Researcher: The binder covers a largely helical face of the bacterial phosphocarrier protein HPr, along with neighbouring loops. It is an antibody Fv.

Target: MKQFTYTITDPVGIHARPAGVLAKQAKALDSTVTIAKADGKSAAATKLMALMGLGIKQGDTVTVTVEGGNEETNAAAMEKFFKDNL

Starting design: VH: EVQLVESGGGLVQPGGSLRLSCAASGFTFSDYEMNWVRQAPGKGLEWVGEILTKINSYTTHYAESVKGRFTISRDDSKNSLYLQMNSLKTEDTAVYYCARENVQETDDEVEIGGLDPWGQGTTVTVSS VL: DIVMTQTPLSLSVTPGQPASISCKSSQSLLYGDGEAYLNWVLQKPGQSPQRLIYEMSKRGSGVPDRFSGSGSGTDFTLKISRVEAEDVGVYYCMQDKKLITFGQGTKLEIK

Folding the sequences together gives this model.
């Protein structure tokens, strides 16, 4: 299991386009990716509507958990995605 | 079957106000982010602004050229998008289009589909 | 803002010949192998804009297969393999990675 935290810098937060792209990327991985808020709400990264339902905004810190498969490589890819898009 | 229809365009003097409407049908309007795009006579497309969904608190964003003068709103119970235009200038003369941000999930696919569909447009003329 | 720059701004093509339109972005739009926040929009004379290409290379519904999109992180190309009279209009590239911006448009004419 690999895990990192990220504080959202995008002024819009996680909305339809970045949520859709995140879901596409997560579906391509051989790991299970889970996004969690500080309040304990979480969603599988592969599920667009569940991601949207978290209501993640600019300034929110999320915990990203990457489990199974090529965890190290996939966690690095996920962290790069957040830095480049969120 | 998925359709957007704008209305409310017309002739208005500089400094005036006008409210545009966009009626949506054939899809679950409340699930989609919506945009306004305009096109001045003989010019290219210019993004005006967006409104997000309820889950994102209906957050709006605007192009700098209209910020503070234009307000985007939506009424999900009426499948309707609005553009309130205040303090109009001659450079706001354009055809105004509404367009859906087409992000959707079907089976195991996610489509980041850009703006689809577009409405037919409504013409706003700001002239003395 | 992400600046989108199209070349050429105007293009005259003999029917049946290929056409190519370039679009450059001020930032990388790539988000996956062969996918990007890059769209092509066509506005035919007297009509509203319509989606042509999304995700850099995917054709919208009803778009003929003579249209293809390709590119890398900041450099994108729309190709029409055999131009037909119905292809006249203005072609815009558009990014939706950040707040939406359009290229200046490329007017396609038949000569």
């Amino acid at each position: 299991m690999k895990q990192f935290t990220y504080t959202i810098t995008d002024p819009v937060g996680i909305h339809a386009r970045p949520a859709g792209v995140l879901a596409k990327q997560a579906k391509a991985l051989d790991s299970t990716v889970t996004i969690a808020k500080a309040d304990g709400k979480s969603a599988a990264a592969t599920k667009l509507m569940a991601l949207m339902g978290l209501g993640i905004k600019q300034g929110d810190t999320v915990t990203v958990t990457v489990e199974g498969g090529n965890e190290e490589t996939n966690a690095a890819a996920m962290e790069k995605f957040f830095k480049d898009n969120l | 079957e998925v359709q957007l229809v704008e209305s409310g365009g017309g002739l208005v003097q500089p400094g005036g106000s006008l409210r545009l409407s966009c009626a949506a049908s054939g899809f679950t309007f409340s699930d989609y982010e919506m945009n306004w795009v305009r096109q001045a006579p003989g010019k290219g497309l210019e993004w005006v602004g967006e409104i997000l969904t309820k889950i994102n608190s209906y957050t709006t964003h605007y192009a700098e050229s209209v910020k503070g003068r234009f307000t985007i709103s939506r009424d999900d119970s009426k499948n309707s998008l609005y553009l309130q235009m205040n303090s109009l200038k001659t450079e706001d003369t354009a055809v105004y289009y509404c367009a859906r941000e087409n992000v959707q999930e079907t089976d195991d696919e996610v489509e980041i589909g850009g703006l689809d569909p577009w409405g037919q447009g409504t013409t706003v003329t700001v002239s003395s | 803002d992400i600046v989108m720059t199209q070349t050429p701004l105007s293009l005259s093509v003999t029917p049946g010949q290929p056409a190519s339109i370039s679009c450059k972005s001020s930032q990388s739009l790539l988000y996956g192998d062969g996918e990007a926040y890059l769209n092509w929009v066509l506005q035919k004379p007297g009509q509203s804009p319509q989606r042509l290409i999304y995700e850099m290379s995917k054709r919208g519904s009803g778009v003929p297969d003579r249209f293809s999109g390709s590119g890398s992180g900041t450099d994108f190309t729309l190709k029409i393999s055999r131009v037909e009279a119905e292809d006249v209009g203005v072609y815009y590239c558009m990014q939706d990675k950040k707040l939406i911006t359009f290229g200046q448009g490329t007017k396609l004419e038949i000569k």

Modeller: All structures and outcomes here are predictions, with no binding measurements behind them. Numbering is sequential along each chain. HC and LC mark the binder's heavy and light chains; unmarked residues are HPr's. The parent is the best design so far.

Researcher: Take isoleucine in place of HC Thr53, glutamate in place of HC Gln104 and phenylalanine in place of LC Tyr31, which contacts Val21, Lys24 and Gln25. Would this variant improve on the parent?

Modeller: No, it is a predicted lateral change, so the parent stays. HC Ile53 meets Met52, and LC Phe31 keeps tyrosine's contacts, suggesting the hydroxyl is dispensable.

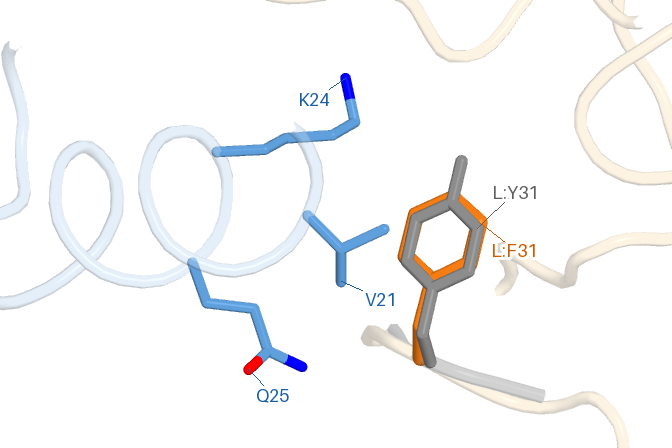
Phenylalanine (new, orange) in place of LC Tyr31 (old, gray), with target Val21, Lys24 and Gln25 (blue). Dashes in these pictures mark polar contacts in a single prediction; the text follows the consensus of the predictions, so the two can differ.

Researcher: What follows from tyrosine, leucine, threonine and lysine in place of HC Asp31, Glu33, Ile55 and Glu105, respectively? The glutamates pair with Arg17 and Lys27.

Modeller: Predicted binding becomes far weaker, with no reliable placement. Removing acids beside basic residues may be responsible.

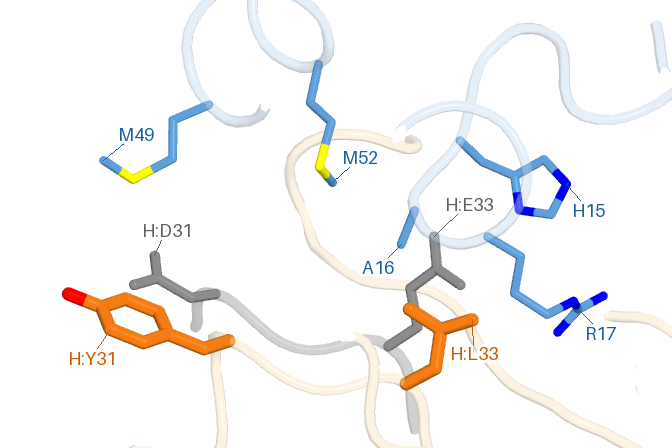
Leucine and tyrosine in place of HC Glu33 and Asp31, with Arg17 and Met49.

Researcher: HC Val103 rests against Ala16 and Arg17; LC Lys58 lies near Lys24. Do lysine and threonine in their respective places weaken binding?

Modeller: Yes, greatly, in the prediction. The complex becomes uncertain, perhaps because the new lysine repels Arg17.

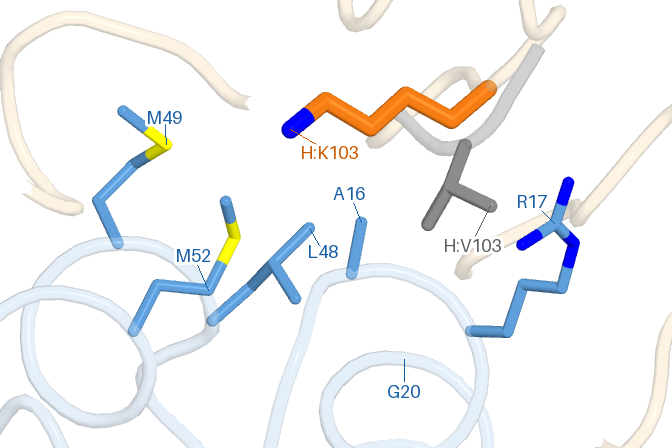
Lysine in place of HC Val103, with Ala16 and Arg17.

Researcher: True or false: serine in place of HC Asn56, which touches His15, plus arginines in place of HC Ser57 and LC Tyr31, makes a weaker binder.

Modeller: True, as modelled. The His15 contact goes, HC Glu50 loses its Arg17 salt bridge, and LC Arg31 approaches Lys24, probably repelling it.

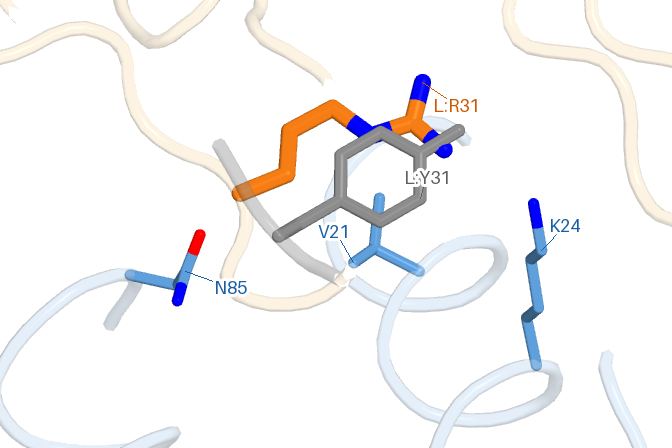
Arginine in place of LC Tyr31, with Val21, Lys24 and Asn85.

Researcher: Consider aspartates in place of HC Glu33 and Glu105, phenylalanine in place of LC Tyr31, and valine in place of HC Ile55, which touches Met52 and Gly53. True or false: this binds less tightly.

Modeller: False; it is predicted to bind more tightly and becomes the parent. HC Asp105 holds Lys27 and Leu48, HC Val55 keeps Met52, and HC Thr106's backbone gains a hydrogen bond to Lys27. HC Asp33 loses the Arg17 salt bridge, so the contacts don't clearly explain the gain.

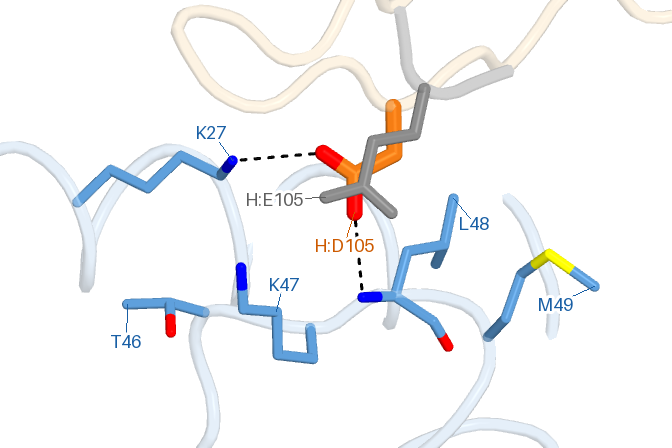
Aspartate in place of HC Glu105, with Lys27 and Leu48.

Researcher: Would binding suffer with tyrosine in place of HC Val103 and glutamines in place of HC Asn56, HC Val110 and LC Glu55? The latter two engage Lys24.

Modeller: Yes, predicted binding suffers badly, and no dependable complex emerges. Crowding near Ala16 and losing a Lys24 salt bridge could both contribute.

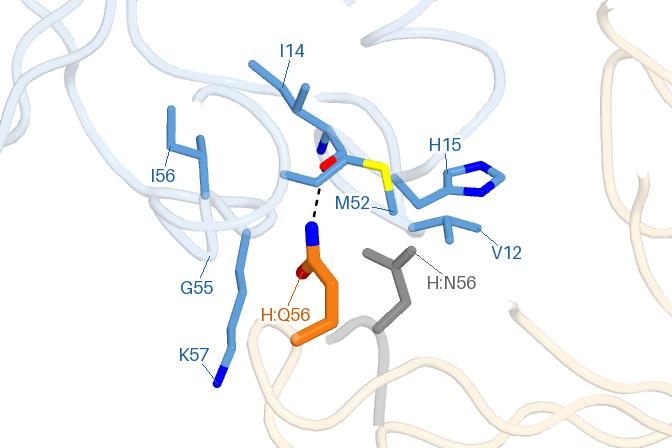
Glutamine in place of HC Asn56, with Val12 and His15.

Researcher: HC Glu101 pairs with Arg17, and HC Val110 covers Gly20, Ala23, Lys24 and Lys27. Would tryptophans in place of both, with glutamine in place of LC Gly32, improve on the parent?

Modeller: No, a large predicted setback. HC Trp110 reaches Leu48 but leaves Gly20, and HC Val103 leaves Ala16 and Arg17. The bulky rings seem to displace CDR-H3.

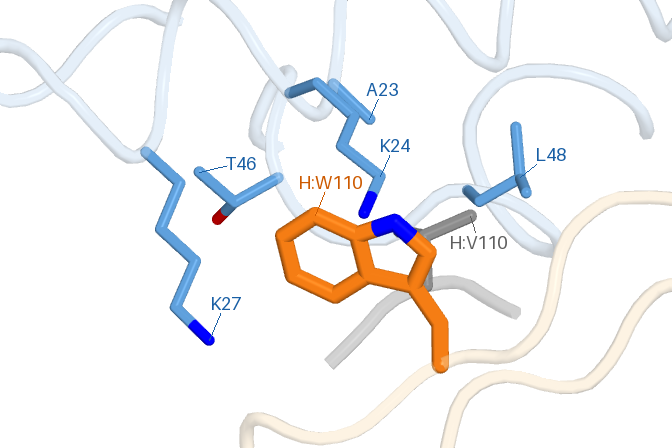
Tryptophan in place of HC Val110, old binder overlaid on the new pose, with Lys24 and Leu48.

Researcher: What consequence follows from tyrosines in place of HC Asp108 and LC Phe31, arginine in place of LC Lys97, and phenylalanine in place of LC Tyr37? Both outgoing rings touch Val21.

Modeller: Essentially none is predicted; the parent stays. LC Phe37 adds Arg17 contact and LC Arg97 hydrogen-bonds to Asn85, while HC Tyr108 finds no lasting partner. Either ring apparently suits Val21.

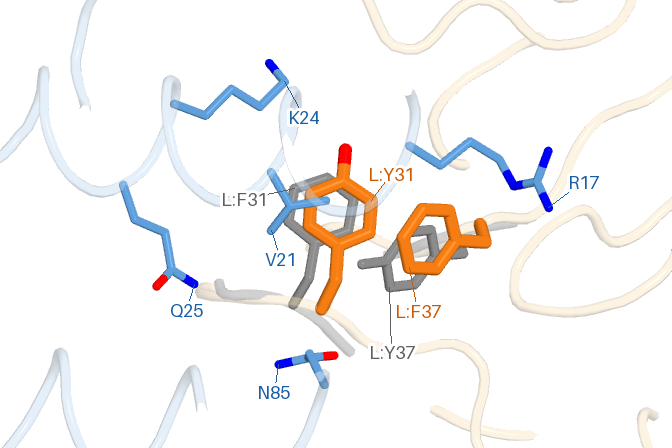
Tyrosine and phenylalanine in place of LC Phe31 and Tyr37, with Arg17 and Val21.

Researcher: Does tryptophan in place of HC Val103, with leucine, aspartate and glutamate in place of LC Phe31, Glu35 and Lys98, weaken binding? LC Glu35 pairs with Lys24.

Modeller: Yes, computed binding falls sharply, leaving no trustworthy placement. Tryptophan may not fit beside Ala16, though its effect isn't isolated.

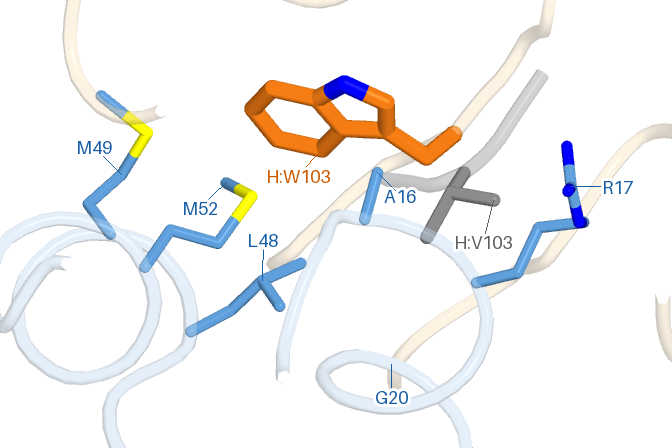
Tryptophan in place of HC Val103, with Ala16 and Arg17.

Researcher: LC Gly32 grazes Gln25, and LC Asp96 contacts Arg17. True or false: serines in place of both make a weaker binder.

Modeller: False; predicted binding barely shifts, and the parent stays. LC Ser96 still hydrogen-bonds to Arg17 through its own backbone, which may explain the tolerance.

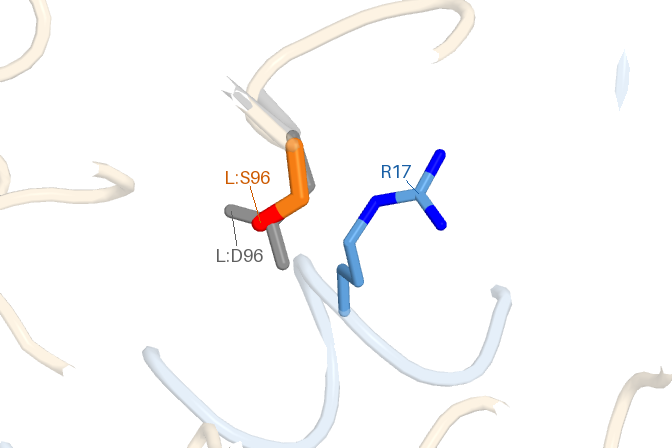
Serine in place of LC Asp96, with Arg17.

Researcher: Take leucine in place of HC Glu101, Arg17's partner, glutamate in place of HC Asp105, Lys27's partner, and serine in place of LC Asp96. True or false: this binds less tightly.

Modeller: False; modelled binding tightens, making this the parent. HC Glu105 adds packing against Lys27 and Lys47, plausibly through longer reach, and HC Asp31 meets Met49. HC Leu101 only brushes Arg17, so that salt bridge appears dispensable.

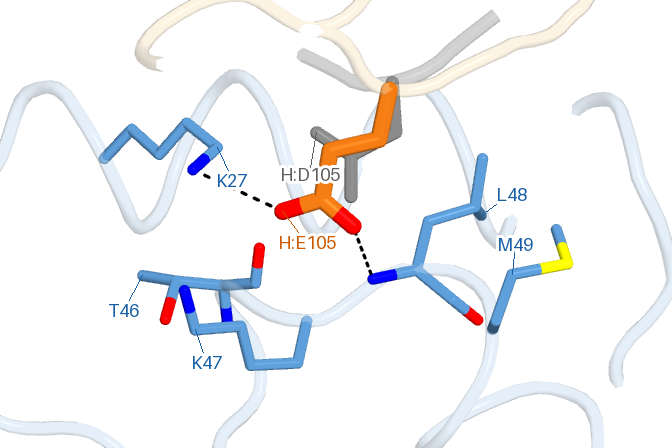
Glutamate in place of HC Asp105, with Lys27, Lys47 and Leu48.

Researcher: HC Asn56 hydrogen-bonds to Ile14's backbone, and HC Ile112 covers Gly20 and Val21. Would binding suffer with aspartate, threonine and tyrosine in place of HC Asn56, Leu101 and Ile112, plus serine in place of LC Gly32?

Modeller: Yes, it is expected to suffer severely, with no convincing complex. Aspartate lacks asparagine's hydrogen-bond donor, and tyrosine may crowd the helix.

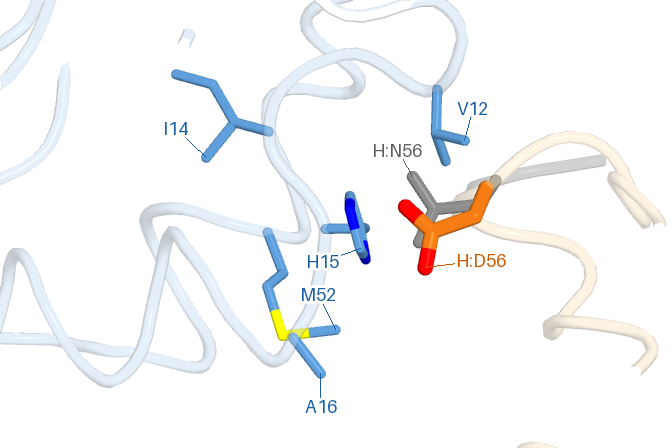
Aspartate in place of HC Asn56, with Ile14 and His15.

Researcher: HC Thr53 skims Met52, and LC Tyr37 touches Val21. Would isoleucine and phenylalanine in their respective places improve on the parent?

Modeller: Yes, a predicted improvement, carried forward. HC Ile53 packs against Met52 and LC Phe37 keeps Val21, plausibly better hydrophobic matches. Each also appears in an earlier neutral variant, so neither earns sole credit.

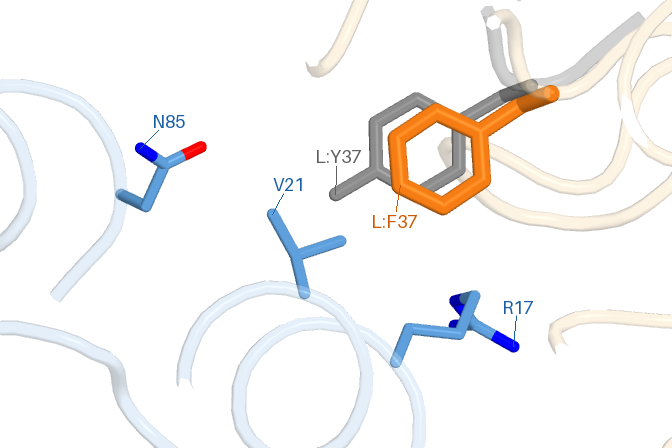
Phenylalanine in place of LC Tyr37, with Arg17 and Val21.

Researcher: What follows from methionine in place of HC Val110, over Gly20, and asparagine in place of LC Lys97, whose backbone bonds to Arg17?

Modeller: Predicted binding becomes weaker. Methionine adds Leu48 contact, but the Arg17 bond disappears, as does LC Phe31's backbone bond to Gln25. Those losses may outweigh the extra packing.

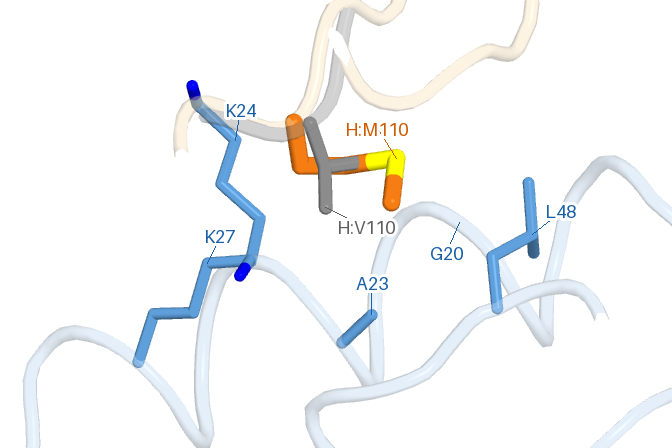
Methionine in place of HC Val110, with Gly20, Lys24 and Leu48.

Researcher: Do tryptophans in place of HC Leu101 and Glu105, with tyrosine in place of HC Val110, weaken binding? The glutamate holds Lys47 and Leu48.

Modeller: Yes, greatly, as computed. HC Trp105 merely grazes Lys27, while HC Tyr110 leaves Gly20 and bonds to the Thr46 and Leu48 backbones. HC Val103 loses Ala16, again suggesting displacement by bulk.

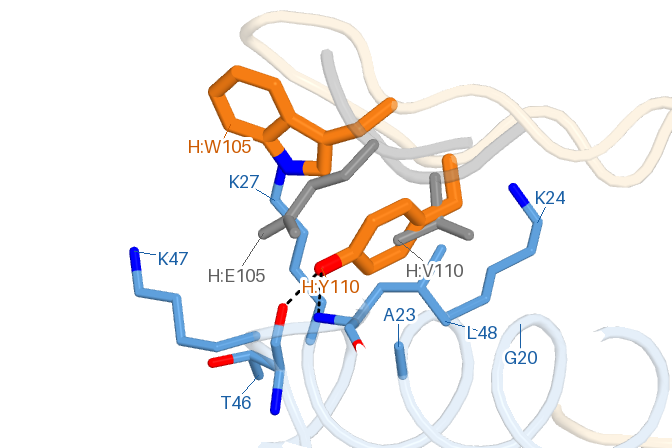
Tyrosine and tryptophan in place of HC Val110 and Glu105, with Lys27, Thr46 and Leu48.

Researcher: True or false: glycine in place of HC Asn56, isoleucine in place of HC Val110 and valine in place of LC Phe31 make a weaker binder. The asparagine touches Val12, Ile14 and His15; the other two touch Lys24.

Modeller: True, far weaker in the prediction. HC Ile110 keeps valine's contacts, but HC Gly56 loses hold and LC Val31 retains only Val21, making those two the likelier causes.

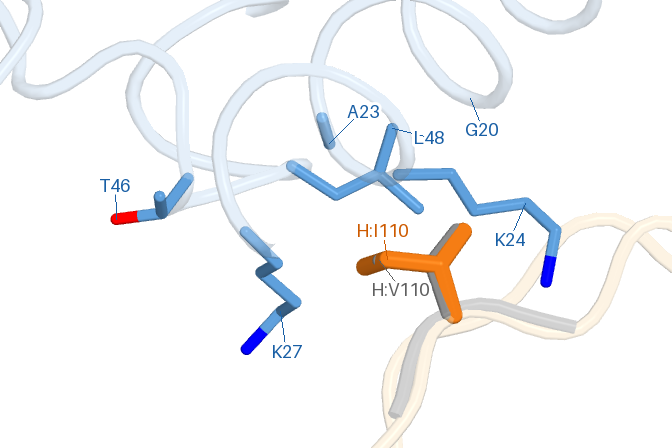
Isoleucine in place of HC Val110, with Gly20, Ala23 and Lys24.

Researcher: Which design is best overall?

Modeller: The current parent, predicted to bind far better than the start. It carries HC Asp33, Ile53, Val55 and Leu101, and LC Phe31, Phe37 and Ser96.

Final design: VH: EVQLVESGGGLVQPGGSLRLSCAASGFTFSDYDMNWVRQAPGKGLEWVGEILIKVNSYTTHYAESVKGRFTISRDDSKNSLYLQMNSLKTEDTAVYYCARLNVQETDDEVEIGGLDPWGQGTTVTVSS VL: DIVMTQTPLSLSVTPGQPASISCKSSQSLLFGDGEAFLNWVLQKPGQSPQRLIYEMSKRGSGVPDRFSGSGSGTDFTLKISRVEAEDVGVYYCMQSKKLITFGQGTKLEIK

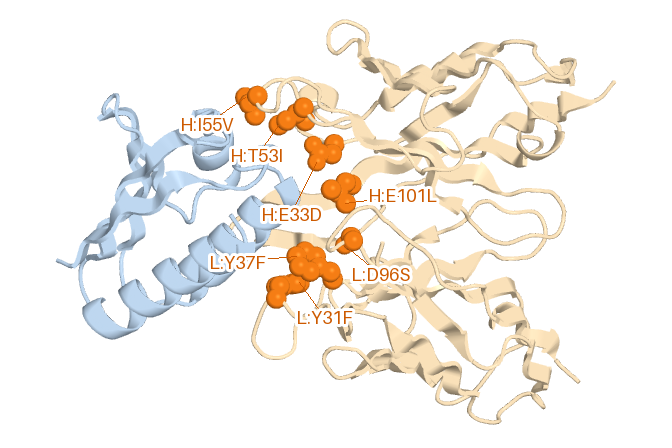
The final complex, target pale blue and binder pale orange, with changed side chains as orange spheres.

Researcher: What does this target want from a binder?

Modeller: The predictions favor compact hydrophobic side chains along the helix: HC Val103 on Ala16, with HC Val110 and HC Ile112 around Gly20. They favor aliphatic residues at HC 53 and 55 against Met52, aromatic rings at LC 31 and 37 against Val21, and HC Asn56 beside Ile14 and His15.

Acids suit selected positions: HC 50 by Arg17, LC 35 and 55 by Lys24, and HC 105 by Lys47 and Leu48's backbone. The salt bridges from HC 33 and 101 appear expendable.

The predictions disfavor large residues at HC 103, 110 and 112, replacing HC Asn56, and added positive charge facing Arg17, Lys24 or Lys27. Because the substitutions come in groups, each preference remains an inference.